Client: A patch of strands and neighbouring loops is the surface this antibody Fv covers on its target, a Pseudoalteromonas GFA family protein.

Target: MELHGSCLCGGASYSVSGEVSGFYLCHCHRCQKSTGSAHGAIVFMDAAQLDWMRGEQLLTHYRVDDSRHEKCFCSVCGSSLPLLVEEQGVVMVPAGSVDNGELPQPNAHIFTSRQQGWQQYIALLPTYEEYPPKESK

Starting design: VH: EVQLVESGGGLVKPGGSLKLSCAASGFDFSNFSMSWVRQTPEKRLEWVATINFVDGSKYYPDSVKGRFTISRDNAKNSLYLQMSSLRSEDTAMYYCARRDILEFFILIMGYWGQGTSVTVSS VL: EIVLTQSPALMAASPGEKVTITCSVSLSDKFIKLFWYQQKSETSPKPWIYGTSNLVSGVPVRFSGSGSGTSYSLTISSMEAEDAATYYCQQSFRGLRTFGGGTKLEIK

This is the structural model for those sequences.
């Protein structure tokens, strides 16, 4: 599988090729904090190669001191970008950064013992194509 | 208990065809990538095929590409290897292997069956 | 194609001896990781070491893996009789996998 993606500002872009080991929605506490959301949406690429097409100099890495949790993001716009875990040769791809290539369906939610209470009902919420209807009163 | 049972091996002439089967039980088969690995009479290990469970992609080394086809039937918990244009160098014990997900989502051939023997001989 | 060359092909060790088995990789790349498998007589291979240096669950701590670039090794700090087996290194890169030729380790 080959994936292409970029950050919000377009300053950094990448290509990842390899074998998909999984596509997971990770609810661990660190994924919640690093994304500012209910979970991370991460494609794991094993036996993979990550190439930066533009803006490798714009990357910032942050690792939590007492863990192996690490993130890579654009220093200009803050968008999450792929991370090579060099010890293991695995590339973690933020699903939202992907521009091209068809992503498979997510395989599972993981670390759901840390799941935010509001997450469990998201699938039941009403949907609107744009803003919700304005309430007149 | 995890079990992988290979079958379909036998004696076949060069240029012939053979289809191997692997029956899986004791785990959710559809959630695992699967591989075929062969061991030659000289005890060399050679990977021959992988089918990825996420996107269904198939991988082969050049030595078997175009001659071997990996496939799976998740409803039957079965993995297959269709072999054609067989050569004497394809003589080996063929193992079915489950690709286990380890720390950092690394895939490894974590559980192997006992194998089925294929002999390609005039 | 990535070729793995194991050395030695055959060796023997007495109980308590340190054992080192080597695996040379034909290409150095940061996206290549090395795996080790143990195979005992009349059985299928078992995963032993992954990601160069991580022990698979249940592997005795006397085993270790190390290496980088083109040179990798499996080490047994103190040989035990149950360690007699054939050991294979394996690499994965871009969806392709190759094995070393194996090292048969016998107990003296």
């Amino acid at each position: 599988m080959e994936l292409h993606g970029s950050c919000l500002c377009g300053g950094a872009s990448y290509s990842v090729s390899g074998e998909v080991s999984g596509f997971y929605l990770c609810h661990c506490h660190r994924c919640q904090k690093s994304t500012g959301s209910a979970h991370g949406a991460i494609v794991f690429m094993d036996a993979a190669q990550l190439d930066w097409m533009r803006g490798e100099q714009l990357l910032t890495h942050y690792r939590v001191d007492d863990s192996r949790h690490e993130k890579c993001f654009c220093s200009v716009c803050g968008s999450s970008l792929p991370l090579l875990v060099e010890e293991q040769g695995v590339v973690m791809v933020p699903a939202g950064s992907v521009d091209n290539g068809e992503l498979p369906q997510p395989n599972a939610h993981i670390f759901t013992s840390r799941q935010q209470g509001w997450q469990q009902y998201i699938a039941l919420l009403p949907t609107y194509e744009e803003y919700p209807p304005k309430e007149s009163k | 208990e995890v079990q992988l049972v290979e079958s379909g091996g036998g004696l076949v002439k060069p240029g012939g065809s053979l289809k191997l089967s692997c029956a899986a039980s004791g785990f959710d088969f559809s959630n695992f990538s699967m591989s075929w690995v062969r061991q030659t009479p000289e005890k060399r290990l050679e990977w021959v095929a992988t089918i990825n469970f996420v996107d269904g992609s198939k991988y082969y080394p050049d030595s078997v590409k175009g001659r071997f086809t990996i496939s799976r039937d998740n409803a039957k918990n079965s993995l297959y290897l269709q072999m054609s244009s067989l050569r004497s160098e394809d003589t080996a014990m063929y193992y079915c292997a489950r690709r286990d997900i380890l720390e950092f989502f690394i895939l490894i051939m974590g559980y192997w069956g006992q194998g089925t023997s294929v002999t390609v001989s005039s | 194609e990535i070729v793995l060359t194991q050395s030695p092909a055959l060796m023997a060790a007495s109980p308590g001896e340190k054992v080192t088995i080597t695996c040379s990789v034909s290409l150095s790349d940061k996206f290549i990781k090395l795996f080790w498998y143990q195979q005992k007589s009349e059985t299928s291979p078992k995963p032993w070491i992954y990601g160069t240096s991580n022990l698979v669950s249940g592997v005795p701590v006397r085993f270790s893996g190390s290496g980088s670039g083109t040179s990798y090794s499996l080490t047994i700090s103190s040989m035990e009789a149950e360690d007699a087996a054939t050991y294979y290194c394996q690499q994965s890169f871009r969806g392709l996998r190759t094995f070393g030729g194996g090292t048969k380790l016998e107990i003296k």

Consultant: All structures and binding effects here are inferred by computation, not observed. H: and L: mark heavy- and light-chain residues, numbered sequentially along each chain; target residues have no prefix. Initially, H:R99 and L:R97 form salt bridges with E19, while H:F105 rests against Y24, F44 and I110.

Client: What happens with T to N at position H:50 and S to F at position L:92?

Consultant: The design is far less likely to bind, by the model, so both are dropped. H:T50 only grazes E19, and L:S92 grazes A47. Phenylalanine may be too bulky there, but the variant has no reliable placement, and either mutation could be responsible.

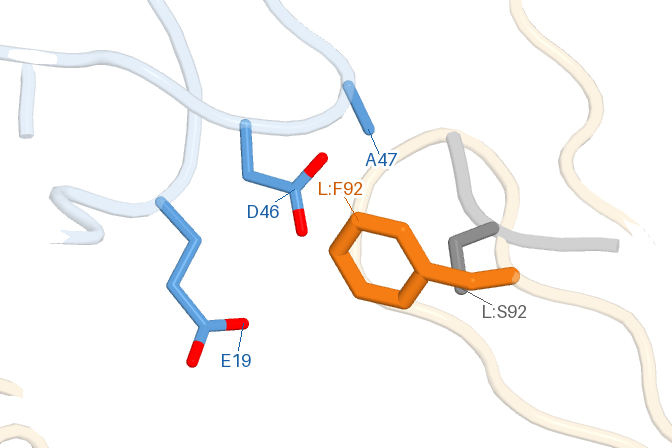
S to F at position L:92 near E19, D46 and A47, with the old side chain gray, the new orange and target residues blue. Throughout, dashed lines are the polar contacts of just the one model drawn; the text goes by what most predictions agree on, which may be fewer bonds.

Client: And R to K at position H:99 with I to V at position H:106?

Consultant: By the model, this is more likely to bind, and it becomes the best design so far. Lysine preserves the salt bridge to E19, and the smaller valine still meets Q88. These unchanged contacts don't explain the gain.

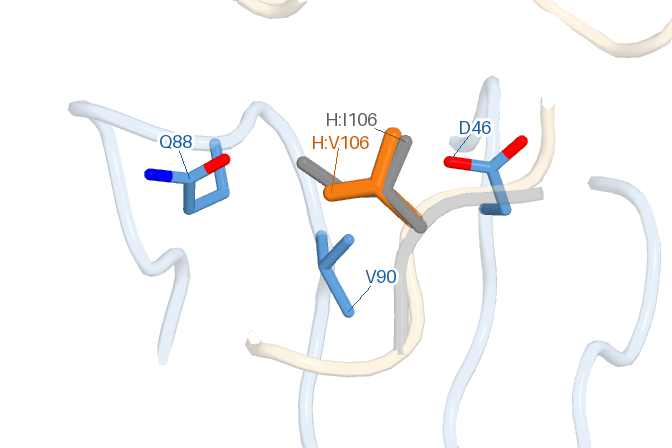
I to V at position H:106, beside D46, Q88 and V90.

Client: What about S to R at position H:33 and F to N at position L:31?

Consultant: Binding is predicted to be far less likely, and neither is kept. H:S33 brushes E19, while L:F31 lies against A48, Q49, L50 and L84. No dependable complex emerges; arginine may crowd the interface, or asparagine may sacrifice hydrophobic packing.

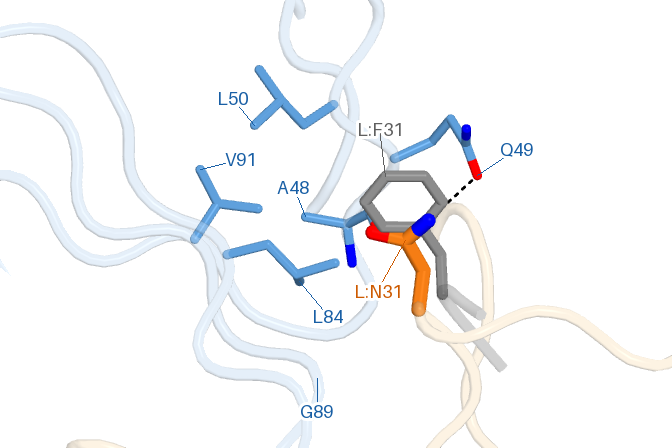
F to N at position L:31, with A48, Q49, L50 and L84.

Client: Suppose S to R at position H:33 comes with Y to H at position H:59?

Consultant: That pair is also far less likely to bind, by the model, and is discarded. H:Y59 hydrogen-bonds to the backbones of M1 and G18, which histidine may not reach, but the new arrangement is uncertain. The arginine shared by both trials is suspect, though not isolated.

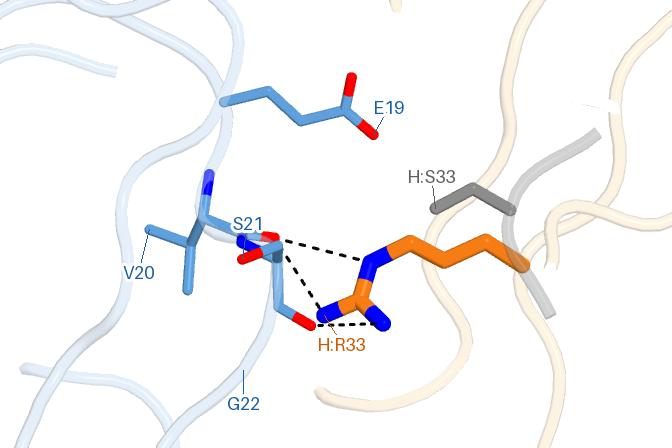
S to R at position H:33, near E19, V20 and S21.

Client: How about I to V at position H:101, V to I at position H:106, and K to R at position L:33?

Consultant: The model makes this more likely to bind, so all three carry forward. H:V101 stays peripheral, and the restored H:I106 contacts Q88. At L:33, lysine's salt bridge to D46 gives way to a hydrogen bond from arginine to the Q88 backbone. Its longer reach may help, but the credit belongs to the combination.

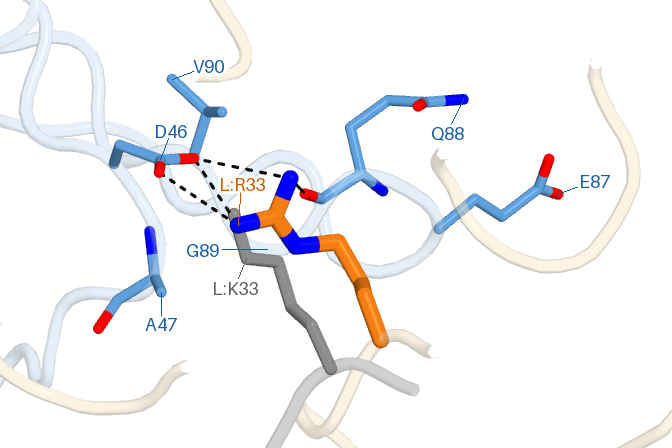
K to R at position L:33, with D46, Q88 and G89.

Client: What follows from V to L at position H:101 and F to Y at position L:31?

Consultant: A design less likely to bind, by the model, so we keep neither. Leucine reaches Y24, and tyrosine hydrogen-bonds to the L50 backbone while leaving E86. Nearby, L:R94 switches its hydrogen bond from S17 to Q49, so rearrangement may cost more than the added contacts supply.

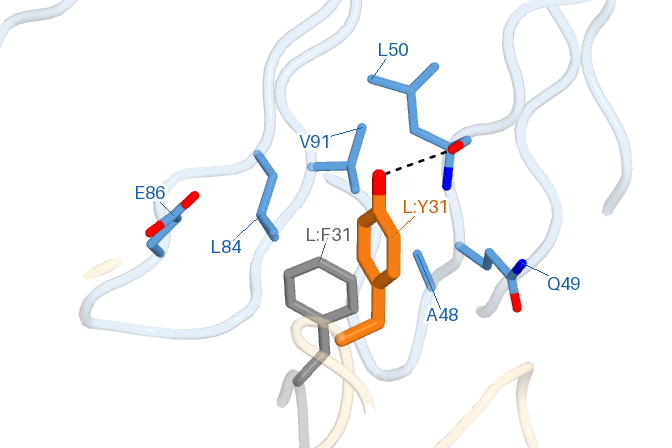
F to Y at position L:31, among Q49, L50, L84 and E86.

Client: And F to S at position L:93 alone?

Consultant: It is less likely to bind in the prediction, and phenylalanine stays. The ring leans on Q49, whereas serine only skims A47. Neighbours gain contacts, but the hydrogen bonds from L:R33 to Q88 and L:R94 to S17 disappear, suggesting that the ring also helps position these loops.

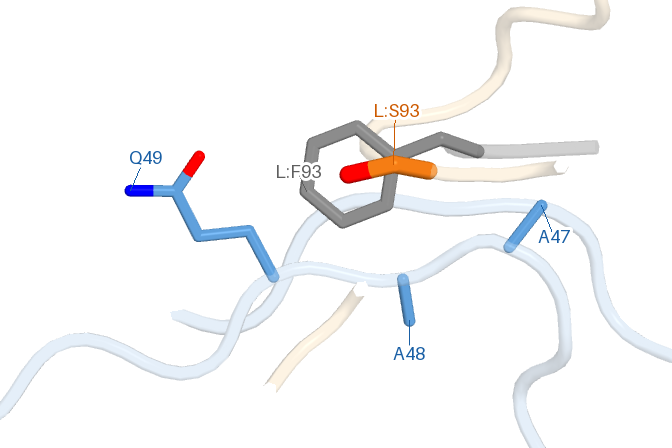
F to S at position L:93, beside A47, A48 and Q49.

Client: What does R to Y at position L:97 do?

Consultant: It makes binding more likely, by the model, and joins the best design so far. Tyrosine replaces the salt bridge to E19 with a hydrogen bond and ring packing. Since H:K99 already pairs with that glutamate, a snug neutral donor may suit it better than another positive charge.

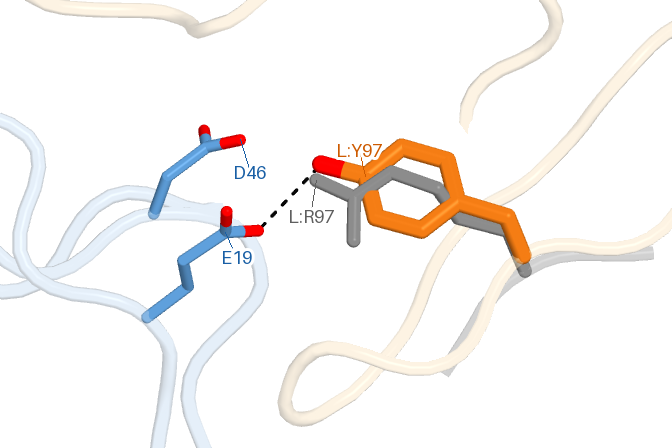
R to Y at position L:97, with E19 and D46.

Client: Take Y to M at position H:59, V to Q at position H:101, and L to H at position H:107.

Consultant: By the model, that is far less likely to bind, and it is set aside. Beforehand, H:Y59 bonds to the M1 backbone, H:V101 grazes S21, and H:L107 nestles among E19, S21 and D46. The variant cannot be placed reliably, so losing the hydroxyl and burying polar groups are only possible causes.

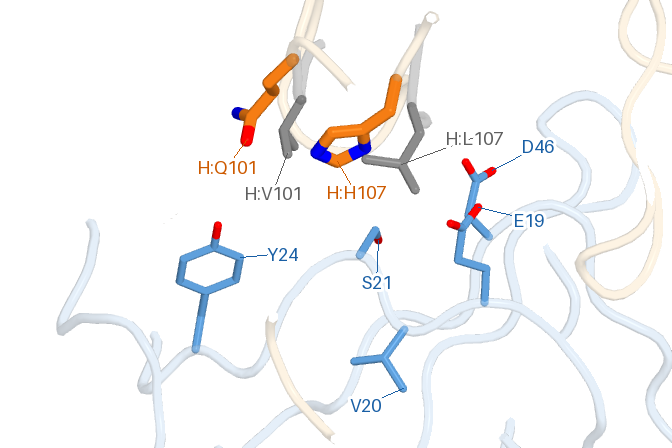
L to H at position H:107 and V to Q at position H:101, near E19, S21, Y24 and D46.

Client: How does R to F at position L:94 fare?

Consultant: Less likely to bind, by the model, so arginine remains. Phenylalanine retains the backbone bond with A47 and still covers S17 and Q49, but its ring cannot replace the hydrogen bond to S17. L:F93 also loses Q49, and both losses may matter.

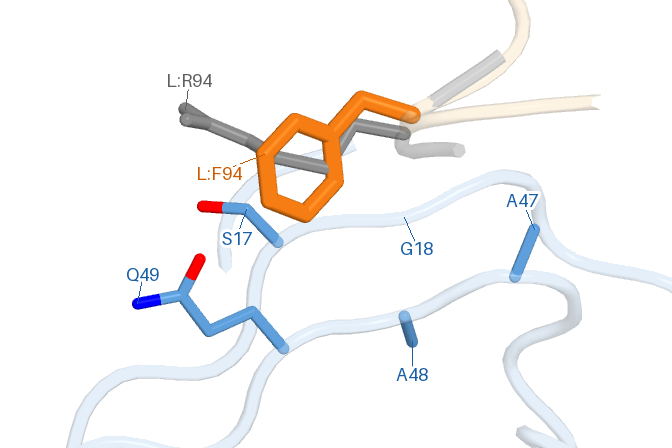
R to F at position L:94, with S17, A47 and Q49.

Client: What of L to P at position H:107, R to S at position L:94, and Y to F at position L:97?

Consultant: The model rates this far less likely to bind, and none carries forward. Proline, which has no backbone NH, loses the hydrogen bond to D46. Serine gives up the bonds to S17 and A47, and phenylalanine, lacking the hydroxyl, scarcely meets E19. These losses probably add up.

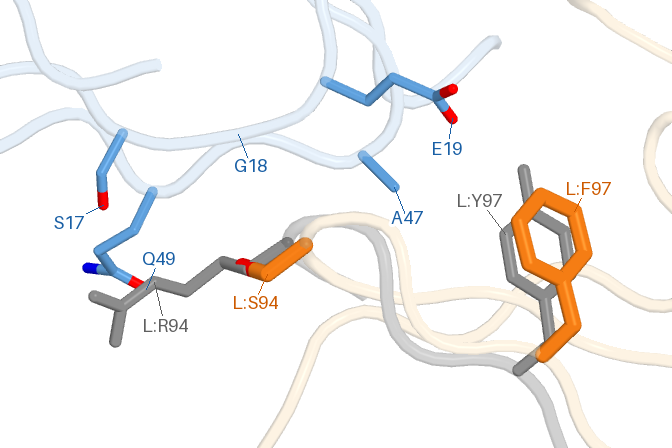
R to S at position L:94 and Y to F at position L:97, near S17, E19 and A47.

Client: And N to L at position H:52, V to M at position H:54, and F to L at position L:93?

Consultant: Far less likely to bind, by the model, so these are dropped. H:L52 touches M1 and E19 but forfeits asparagine's bond to the V20 backbone, and L:L93 loses Q49. H:M54 spreads onto M1, G22 and F23, yet the broader contact apparently doesn't compensate.

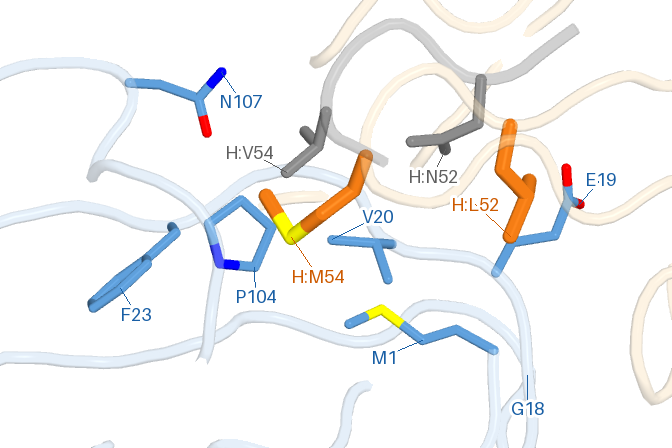
V to M at position H:54 and N to L at position H:52, with M1, E19, V20 and P104.

Client: What about a trial of Y to F at position H:59 and K to H at position H:99?

Consultant: Predicted binding becomes less likely, and neither is adopted. Phenylalanine still lies against E19 but has no hydroxyl for the M1 backbone. Histidine, shorter and mostly neutral, loses the E19 salt bridge. Either loss could account for it.

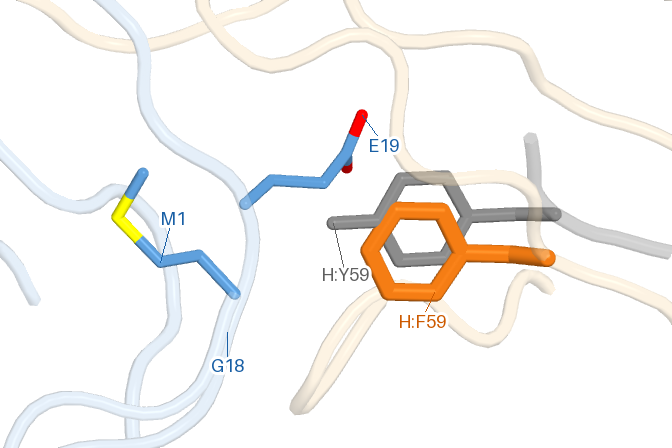
Y to F at position H:59, beside M1, G18 and E19.

Client: Consider V to S at position H:54, S to T at position H:57, and K to L at position L:30.

Consultant: It is about as likely to bind, by the model, so the best design so far stands. H:S54 keeps V20 and P104 while losing N107, H:T57 still just brushes M1, and L:L30 loses a faint contact with Q49. These positions seem fairly tolerant.

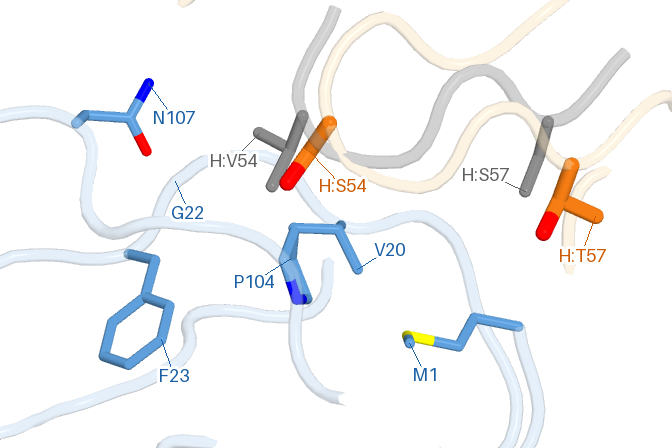
V to S at position H:54 and S to T at position H:57, near M1, V20, P104 and N107.

Client: And F to L at position L:31, F to N at position L:93, and Y to N at position L:97?

Consultant: This is less likely to bind, by the model, and isn't kept. Leucine gains A48 and Q49, but the asparagines lose the rings' contacts with Q49 and E19, and L:R94 leaves S17. The smaller side chains probably fall short of the target.

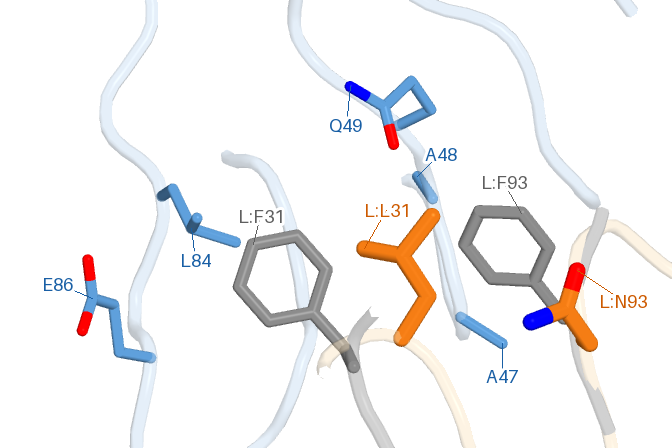
F to L at position L:31 and F to N at position L:93, with A47, A48 and Q49.

Client: Which design comes out best overall?

Consultant: The one carrying H:K99, H:V101, L:R33 and L:Y97. By the model, it is far more likely to bind than the start. In its confidently predicted interface, L:R33 both bonds to the Q88 backbone and forms a salt bridge with D46.

Final design: VH: EVQLVESGGGLVKPGGSLKLSCAASGFDFSNFSMSWVRQTPEKRLEWVATINFVDGSKYYPDSVKGRFTISRDNAKNSLYLQMSSLRSEDTAMYYCARKDVLEFFILIMGYWGQGTSVTVSS VL: EIVLTQSPALMAASPGEKVTITCSVSLSDKFIRLFWYQQKSETSPKPWIYGTSNLVSGVPVRFSGSGSGTSYSLTISSMEAEDAATYYCQQSFRGLYTFGGGTKLEIK

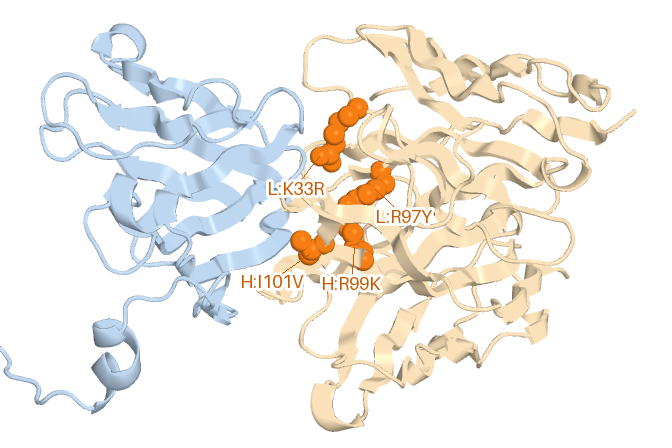
The whole final complex, with the target pale blue, the binder pale orange and side chains that differ from the start as orange spheres.

Client: So what does this target want from a binder?

Consultant: The predictions favor surrounding E19 with a positive charge at H:99, tyrosine at L:97 and leucine at H:107. They also favor side chains that donate hydrogen bonds: H:N52, H:Y59 and L:R33 to the backbones of V20, M1 and Q88, and L:R94 to S17. An aromatic ring at L:93 suits Q49. H:F104 and H:F105 supply further packing, though neither is varied.

Single mutations support the choices at L:93, L:94 and L:97; the rest is inferred from combinations. The predictions argue against trading hydrogen bonds for hydrophobic contact alone or shrinking the rings at L:93 and L:97, and more tentatively against bulk at H:33 or L:92 and proline or histidine at H:107.